Designing an antibody against a bacterial M48 family peptidase

Target peptidase: MARRKRQRRTVYIGEQRWKITRARLRGIYGDCNYATRTIRLHGGLRGVDLLDTLIHELIHARWPDLSEDAVVEFSETLSAVLDAEGFRHAEDQEE

Starting antibody Fv, numbered sequentially along each chain: VH: EVQLVESGGGVVQPGGSLRLSCAASGFTFYLAPMSWIRQAPGKGLEWVSGINGNGSTTYYRDSVKGRFTISRDNSRKTLYLQMNSLRAEDTAVYYCARANKFSGMIFVFAYWGQGTTVTVSS VL: DIVMTQTPLSLPVTPGEPASISCRSNQDLVASNGNNGLEWYLQKPGQSPRLLIYKASNRRSGVPDRFSGSGAGTDFTLRISRVEAEDVGVYYCMQSLEVPPTFGQGTKVDIK

Here is the predicted structure of the unmutated complex.
Amino acid sequence: MARRKRQRRTVYIGEQRWKITRARLRGIYGDCNYATRTIRLHGGLRGVDLLDTLIHELIHARWPDLSEDAVVEFSETLSAVLDAEGFRHAEDQEE
Amino acid sequence: EVQLVESGGGVVQPGGSLRLSCAASGFTFYLAPMSWIRQAPGKGLEWVSGINGNGSTTYYRDSVKGRFTISRDNSRKTLYLQMNSLRAEDTAVYYCARANKFSGMIFVFAYWGQGTTVTVSS
Amino acid sequence: DIVMTQTPLSLPVTPGEPASISCRSNQDLVASNGNNGLEWYLQKPGQSPRLLIYKASNRRSGVPDRFSGSGAGTDFTLRISRVEAEDVGVYYCMQSLEVPPTFGQGTKVDIK
């Protein structure tokens, strides 16, 4: 049950349907593909690094014109707040 | 304001040791990948070592593997470089750098300290 | 290790004129998302390096519009459309795709 929900997730971003998936990635932790409306996250990411990368790509998907500095700033703030509030990825709670 | 302040440089003889420190402020330190980058006198930039946010993954250029150890103390917001078995070729200004995850890249160095000078001479 | 080669190594310029710096890699710098892991830094005299361009063509916030990056694969260019006196220094390209990240030799830009 829990393992299957980590394979793929569909969400709405700006009234568009997007997929979020884990993948083997070279040179990057994550990306945002507008043509396929797919966010990919490096399969090796864990913990708050996964949270930060996910938030980073969600912001890019919604507002592709934001500067990288703005995206990094907001992603770090949101990740730090959610981490401090105790939000954890399900994989981080396994065994 | 992002600030990175290096310290711990000095003059040592070949075979000696130094520990560099980089005090960080103005950002969420434990989320940021960090690196040491050096510049020998009159020469270009050379990446030395890197470490991810929680410290679980470290990287080294081949010429320093086994001699240098990168580490971080996230509670003190400090990055370290322990340098052992120093050689004349390690003489350089050592910069502390923070990487930003620009489009998922982890080696884009958006912030740099002012550097600390290491001199290895007999 | 990916080798980065800059040309020219020394570039005397006249203020108000354009300048271009070439950076070539011995391997393709294309990441899984099609972006190029190529950055440009400026080190002004007596200062630490400063990030100008990331992903080959994206200008860092606060960097003047006269700086632009282009290229893909193995061949990249930094352009300064109208050189100003404050643009003097050493320009470095760097690949960020693979460990170890590697820099070009630097291009020293000076006023004639």

None of these antibodies has been made or tested; all structures and binding effects are computed predictions.

How would heavy-chain L31->F with light-chain L97->G change the interaction with the target? It is predicted to weaken it. Originally, heavy-chain L31 rests against target V48 and E76, and light-chain L97 against target R26. The candidate cannot be placed reliably on the target, so its contacts offer no explanation.

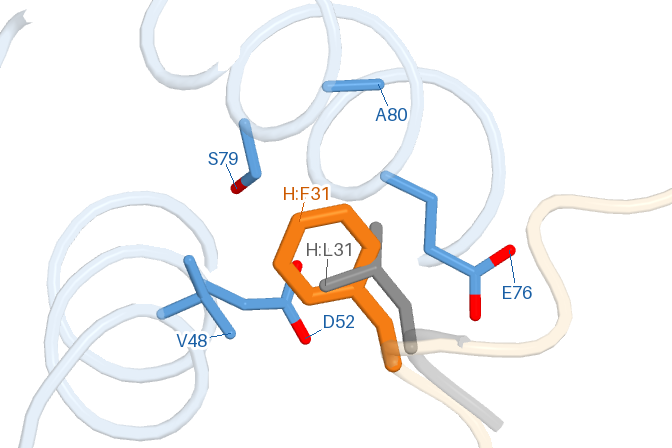
Heavy-chain L31->F, with the old side chain gray, the new one orange, and target residues including V48 and E76 blue. In every panel, a dashed line is a polar contact in that particular model; the text goes by what most predictions agree on, which may be fewer bonds.

Suppose heavy-chain I106->M and light-chain A31->L are introduced. What happens to binding? It is expected to improve, and this candidate becomes the parent sequence. Where I106 meets only target Y29, methionine lies along G27, I28 and Y29 and forms a backbone hydrogen bond with G27. The leucine reaches target G27 and I28, where alanine only grazes the loop. Fuller coverage of this loop probably helps, though neither mutation is tested alone.

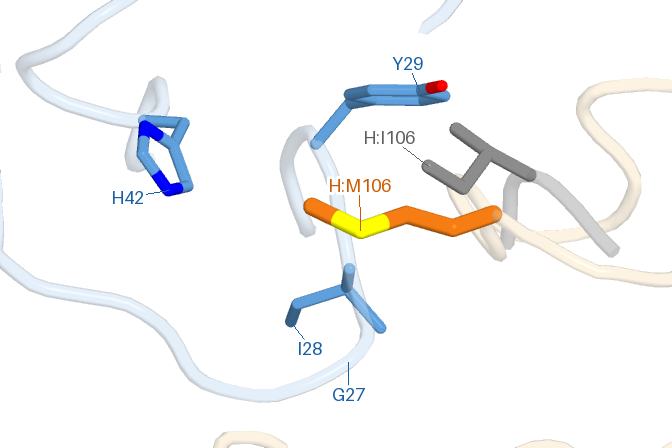
Heavy-chain I106->M beside target G27, I28 and Y29.

Evaluate light-chain L31->Y with S32->G: better binder, worse or equivalent? Worse, by prediction. S32 nestles against target L25, R26 and I28 and hydrogen-bonds to R40 and the R26 backbone. Glycine loses those bonds, while tyrosine keeps target I28 but not G27, probably loosening the hold on the loop.

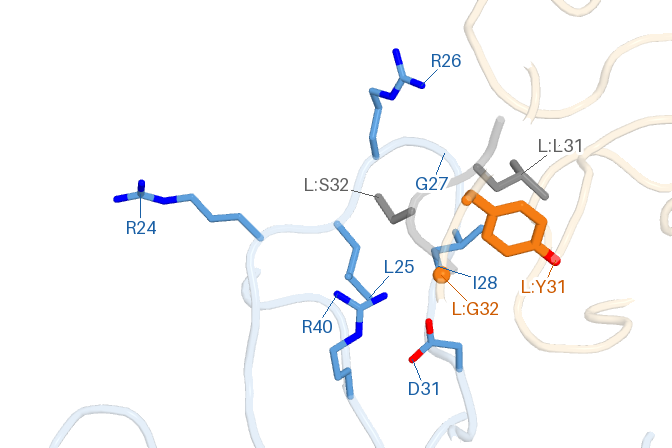
Light-chain L31->Y and S32->G beside target R26, I28 and R40.

What is the verdict on heavy-chain G104->M with M106->I? Predicted to be neutral, so neither is kept. M104 retains the backbone bond to target Y29 and adds contact with G30, T53 and H56, but I106 gives up target I28 and the G27 bond. Gains and losses may cancel.

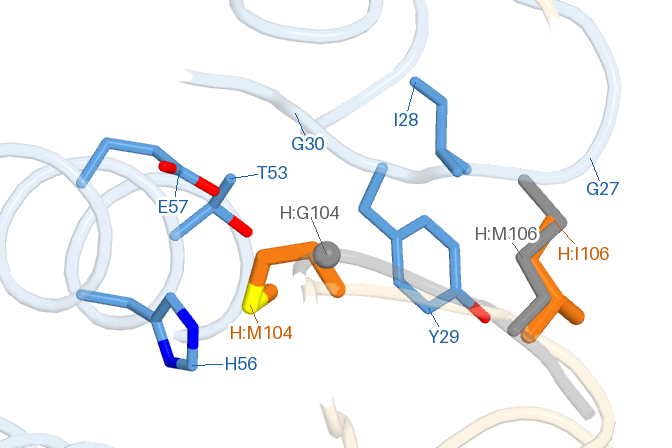
Heavy-chain G104->M and M106->I beside target G27, Y29, T53 and H56.

How would heavy-chain Y30->T with L31->F affect binding? It would weaken in the model. Y30 leans on target V48 and hydrogen-bonds to D83, and the shorter threonine does neither. Phenylalanine keeps target V48 and trades E76 for S79 and A80, apparently without compensating.

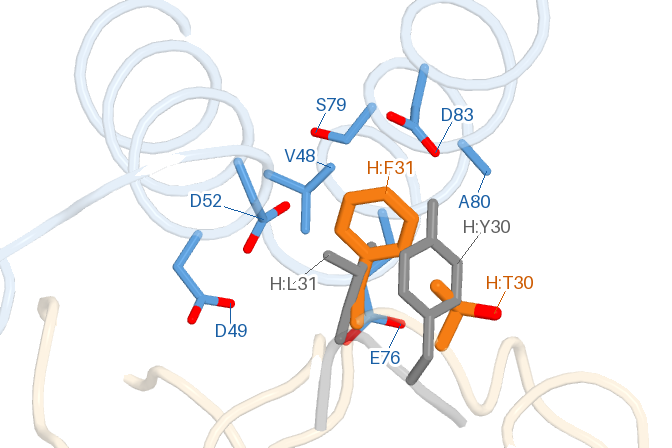
Heavy-chain Y30->T and L31->F beside target V48, E76 and D83.

Suppose the binder carries heavy-chain L31->A and F102->V. What follows? Predicted binding weakens. Alanine keeps target E76 but loses V48, and valine keeps target E68 but loses D69 and V72. Shrinking these side chains probably leaves both hydrophobic target valines less covered.

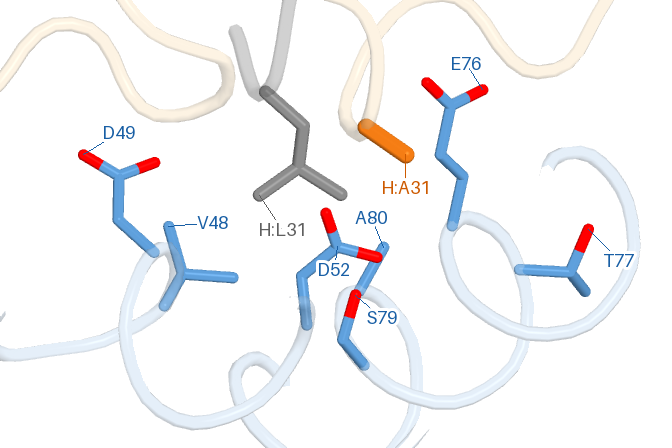
Heavy-chain L31->A beside target V48 and E76.

Is heavy-chain Y30->L with light-chain S61->F better, worse or equivalent? It is computed to be worse. Leucine still meets target V48 but has no hydroxyl to offer D83, a plausible cost. Light-chain position 61 only skims the target with either side chain, though light-chain Y54 also loses contact with target E68.

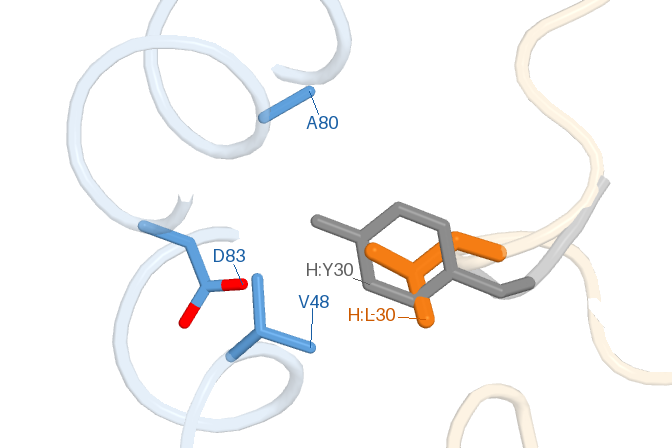
Heavy-chain Y30->L beside target V48, A80 and D83.

The verdict on heavy-chain Y30->H with M105->L? Detrimental, in the prediction. Histidine loses the bond to target D83 and scarcely reaches V48. Leucine, like methionine, only brushes target G27 to Y29, making position 30 the likelier cause.

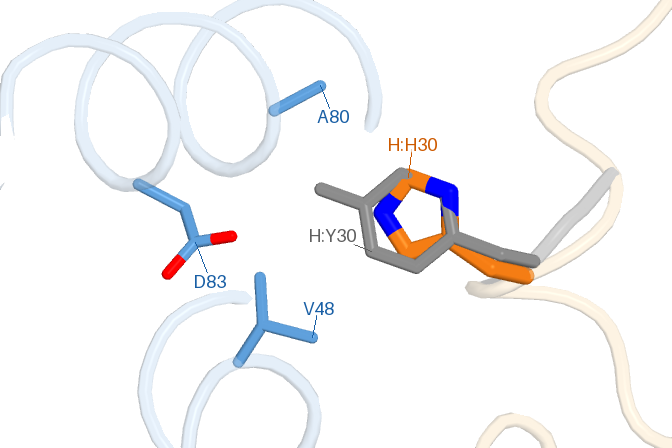
Heavy-chain Y30->H beside target V48, A80 and D83.

How would heavy-chain Y30->K with light-chain L97->K change the interaction? The expected effect is to weaken it. K30 forms a salt bridge with target D83 but leaves V48. K97 replaces leucine's contact with target R26 by a nearby positive charge, and repulsion may explain why light-chain S32 loses its backbone pairing with R26.

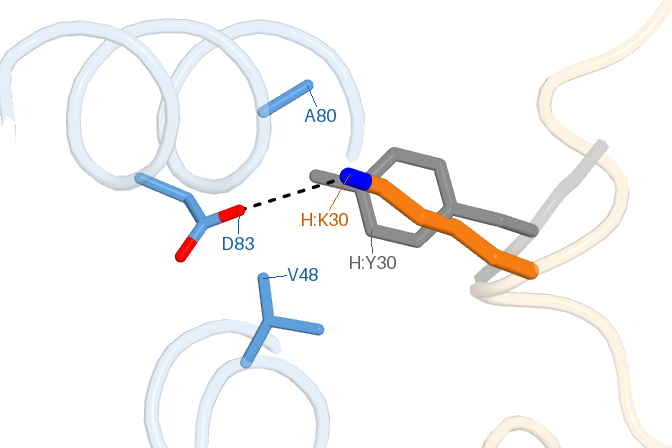
Heavy-chain Y30->K beside target V48, A80 and D83.

Suppose light-chain S61->Y and L97->Q are introduced. What happens? Little change is predicted, and the parent sequence stays. Position 61 remains peripheral, and glutamine only grazes target R26, suggesting that leucine's closer contact there is dispensable.

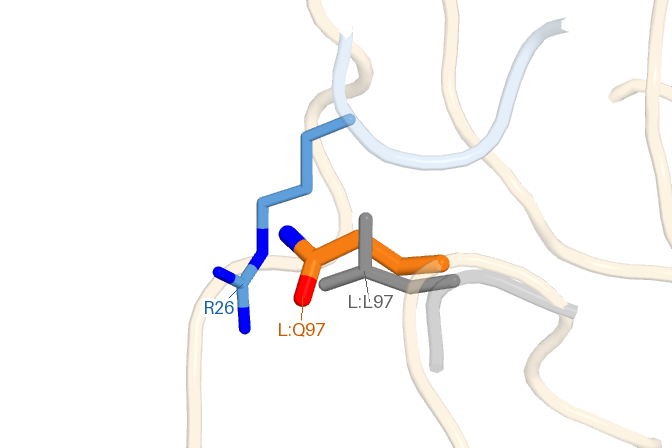
Light-chain L97->Q beside target R26.

Evaluate light-chain L31->K with S32->A: better, worse or equivalent? A worse binder is predicted. Lysine keeps target I28 but not G27, and alanine holds none of serine's contacts. The salt bridge from light-chain E98 to target R26 also disappears, consistent with a wider loosening around the loop.

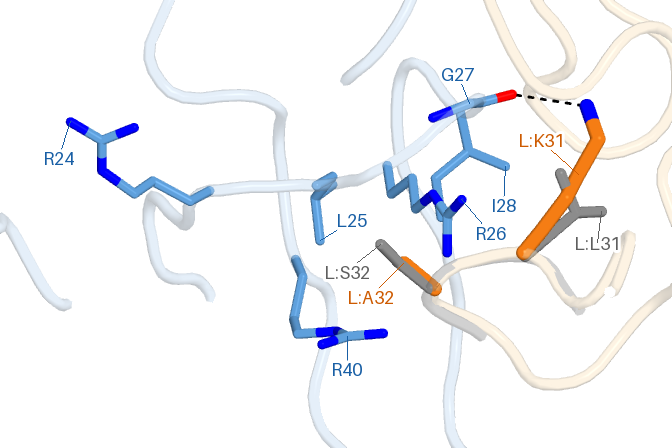
Light-chain L31->K and S32->A beside target R26, I28 and R40.

What is the verdict on heavy-chain T28->G with light-chain L31->N? Detrimental, as modelled. Glycine removes a faint contact with target E76 and A80. Asparagine retains target I28 but loses G27, and its polar amide may suit that surface less well than leucine.

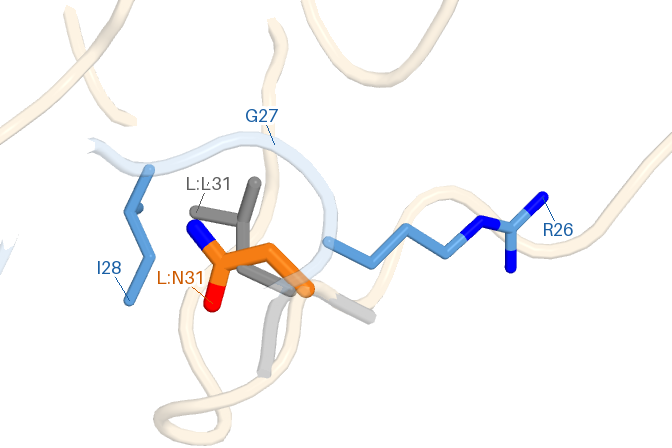
Light-chain L31->N beside target R26, G27 and I28.

How would heavy-chain Y111->V with light-chain S32->R alter binding? It is predicted to weaken. Valine loses only a marginal contact with target D69. Arginine sacrifices serine's hydrogen bonds and brings a positive charge close to target R40, probably the greater cost.

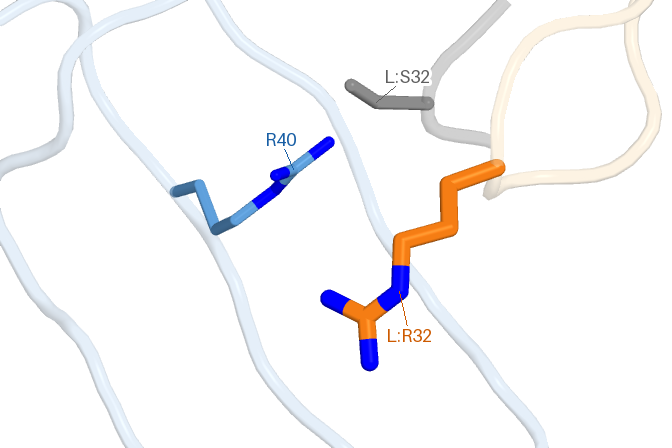
Light-chain S32->R near target R40, with the old binder overlaid on the new pose.

Suppose heavy-chain M106->I and light-chain N58->D are introduced. What becomes of binding? The prediction hardly moves, and neither is kept. Isoleucine retains only target Y29, while light-chain position 58 has no stable contact either way. This hints that methionine's extra reach to target G27 and I28 matters little.

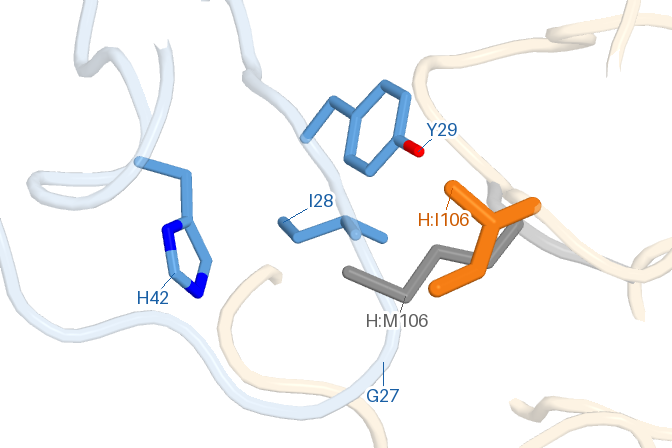
Heavy-chain M106->I beside target G27, I28 and Y29.

Does heavy-chain P33->E with M105->G make a better, worse or equivalent binder? A better one is predicted, and both mutations join the parent sequence. Proline hardly reaches target Y29, whereas glutamate lies against it and hydrogen-bonds to it. Position 105 stays in light contact with target G27 to Y29 even without a side chain. The new bond is a plausible source of the gain, but glycine's flexibility could also contribute.

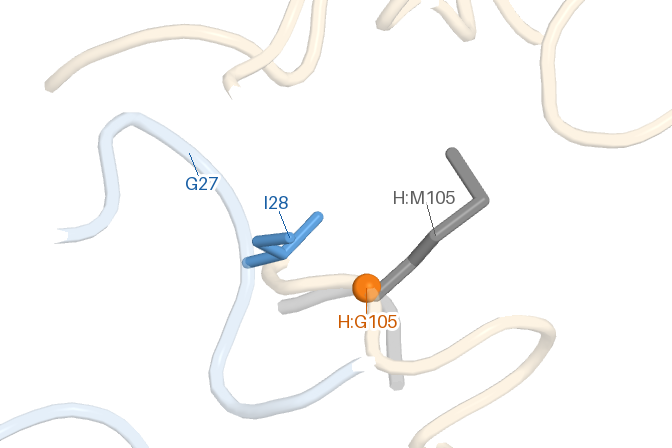
Heavy-chain M105->G beside target G27 and I28.

The verdict on heavy-chain N100->A with S103->G? Beneficial by prediction, so both are carried forward. Alanine settles against target V72, a nonpolar partner that asparagine only skims. Glycine loses serine's side-chain bond to target E68 but keeps the backbone one. Heavy-chain T28 now meets target E76 and heavy-chain Y111 hydrogen-bonds to target D69, so the smaller residues may let the antibody sit closer to this helix.

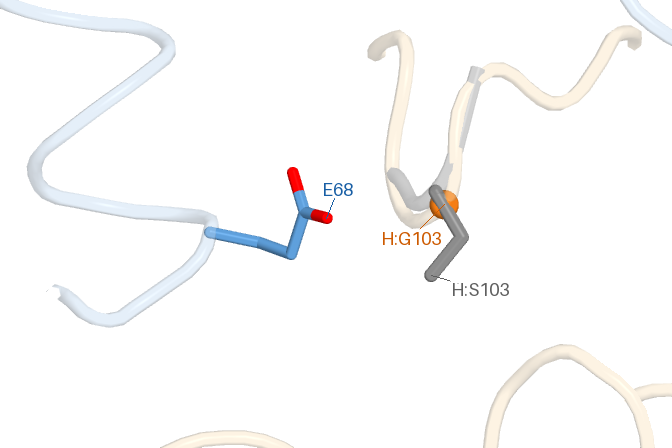
Heavy-chain S103->G beside target E68.

How would light-chain L31->P with S32->A change the interaction? It is expected to stay about the same, and the parent sequence stands. Proline gives up leucine's close fit against target G27 and I28. Alanine keeps the target L25 contact and the backbone pairing with R26, though serine's other bonds go. That pairing is lost when the same alanine accompanies light-chain K31, which may explain the different outcomes.

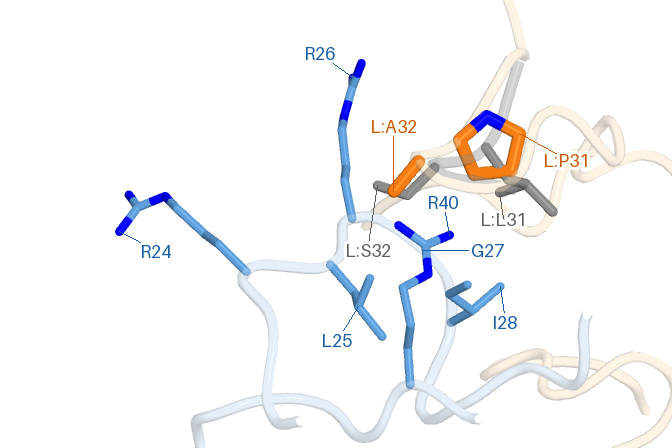
Light-chain L31->P and S32->A beside target L25, R26 and G27.

Suppose light-chain S32->I and N33->D are introduced. What happens to binding? It is predicted to become far weaker. Isoleucine touches target L25 and I28 but loses the hydrogen bonds to R26 and R40. Aspartate keeps asparagine's contacts with target I28 and D31, but now sets one negative charge against another. Lost bonds and repulsion probably compound each other.

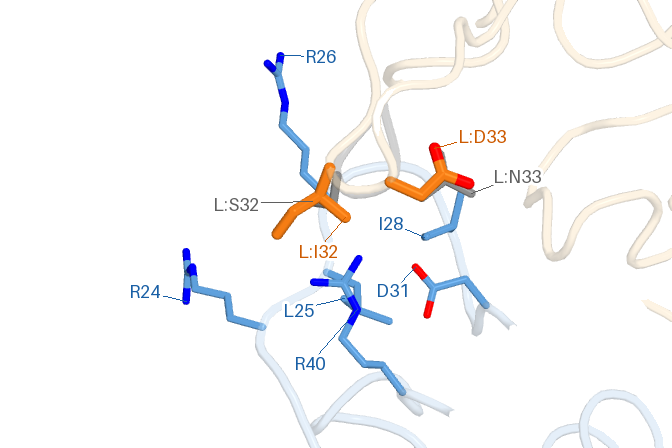
Light-chain S32->I and N33->D beside target R26, D31 and R40.

Which candidate is best overall? It is the one combining heavy-chain P33->E, N100->A, S103->G, M105->G and I106->M with light-chain A31->L. It is predicted to bind far better than the starting antibody, with a confidently modelled interface.

Its sequence: VH: EVQLVESGGGVVQPGGSLRLSCAASGFTFYLAEMSWIRQAPGKGLEWVSGINGNGSTTYYRDSVKGRFTISRDNSRKTLYLQMNSLRAEDTAVYYCARAAKFGGGMFVFAYWGQGTTVTVSS VL: DIVMTQTPLSLPVTPGEPASISCRSNQDLVLSNGNNGLEWYLQKPGQSPRLLIYKASNRRSGVPDRFSGSGAGTDFTLRISRVEAEDVGVYYCMQSLEVPPTFGQGTKVDIK

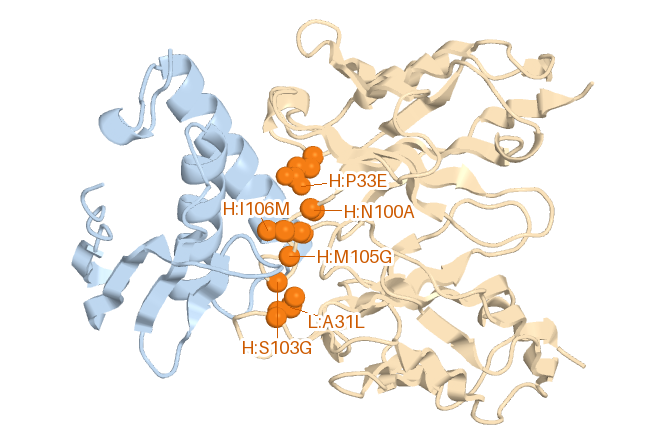
The whole final complex, with the target pale blue, the binder pale orange and side chains that differ from the start as orange spheres.

What does this target want from a binder? Along the target loop from L25 to Y29, the predictions favor backbone pairing and a close fit. A small residue at light-chain position 32, most dependably serine, pairs with target R26, while light-chain L31 covers G27 and I28. Heavy-chain G104 pairs with the backbone of target Y29, which also meets a hydrogen-bonding glutamate at heavy-chain 33 and methionine or isoleucine at 106.

On the target helices, the predictions favor tyrosine at heavy-chain 30, reaching both target V48 and D83, along with hydrophobic heavy-chain L31 and F102 and small residues at heavy-chain 100 and 103. Salt bridges complete the modelled interface, although these binder positions are never varied: heavy-chain R98 and K101 with target E76 and D52, and light-chain R60 and E98 with target D69 and R26.

The predictions disfavor replacing heavy-chain Y30, putting bulk or glycine at light-chain 32, and placing like charges beside target R26, R40 or D31. Because the mutations all come in pairs, each single-position preference remains an inference.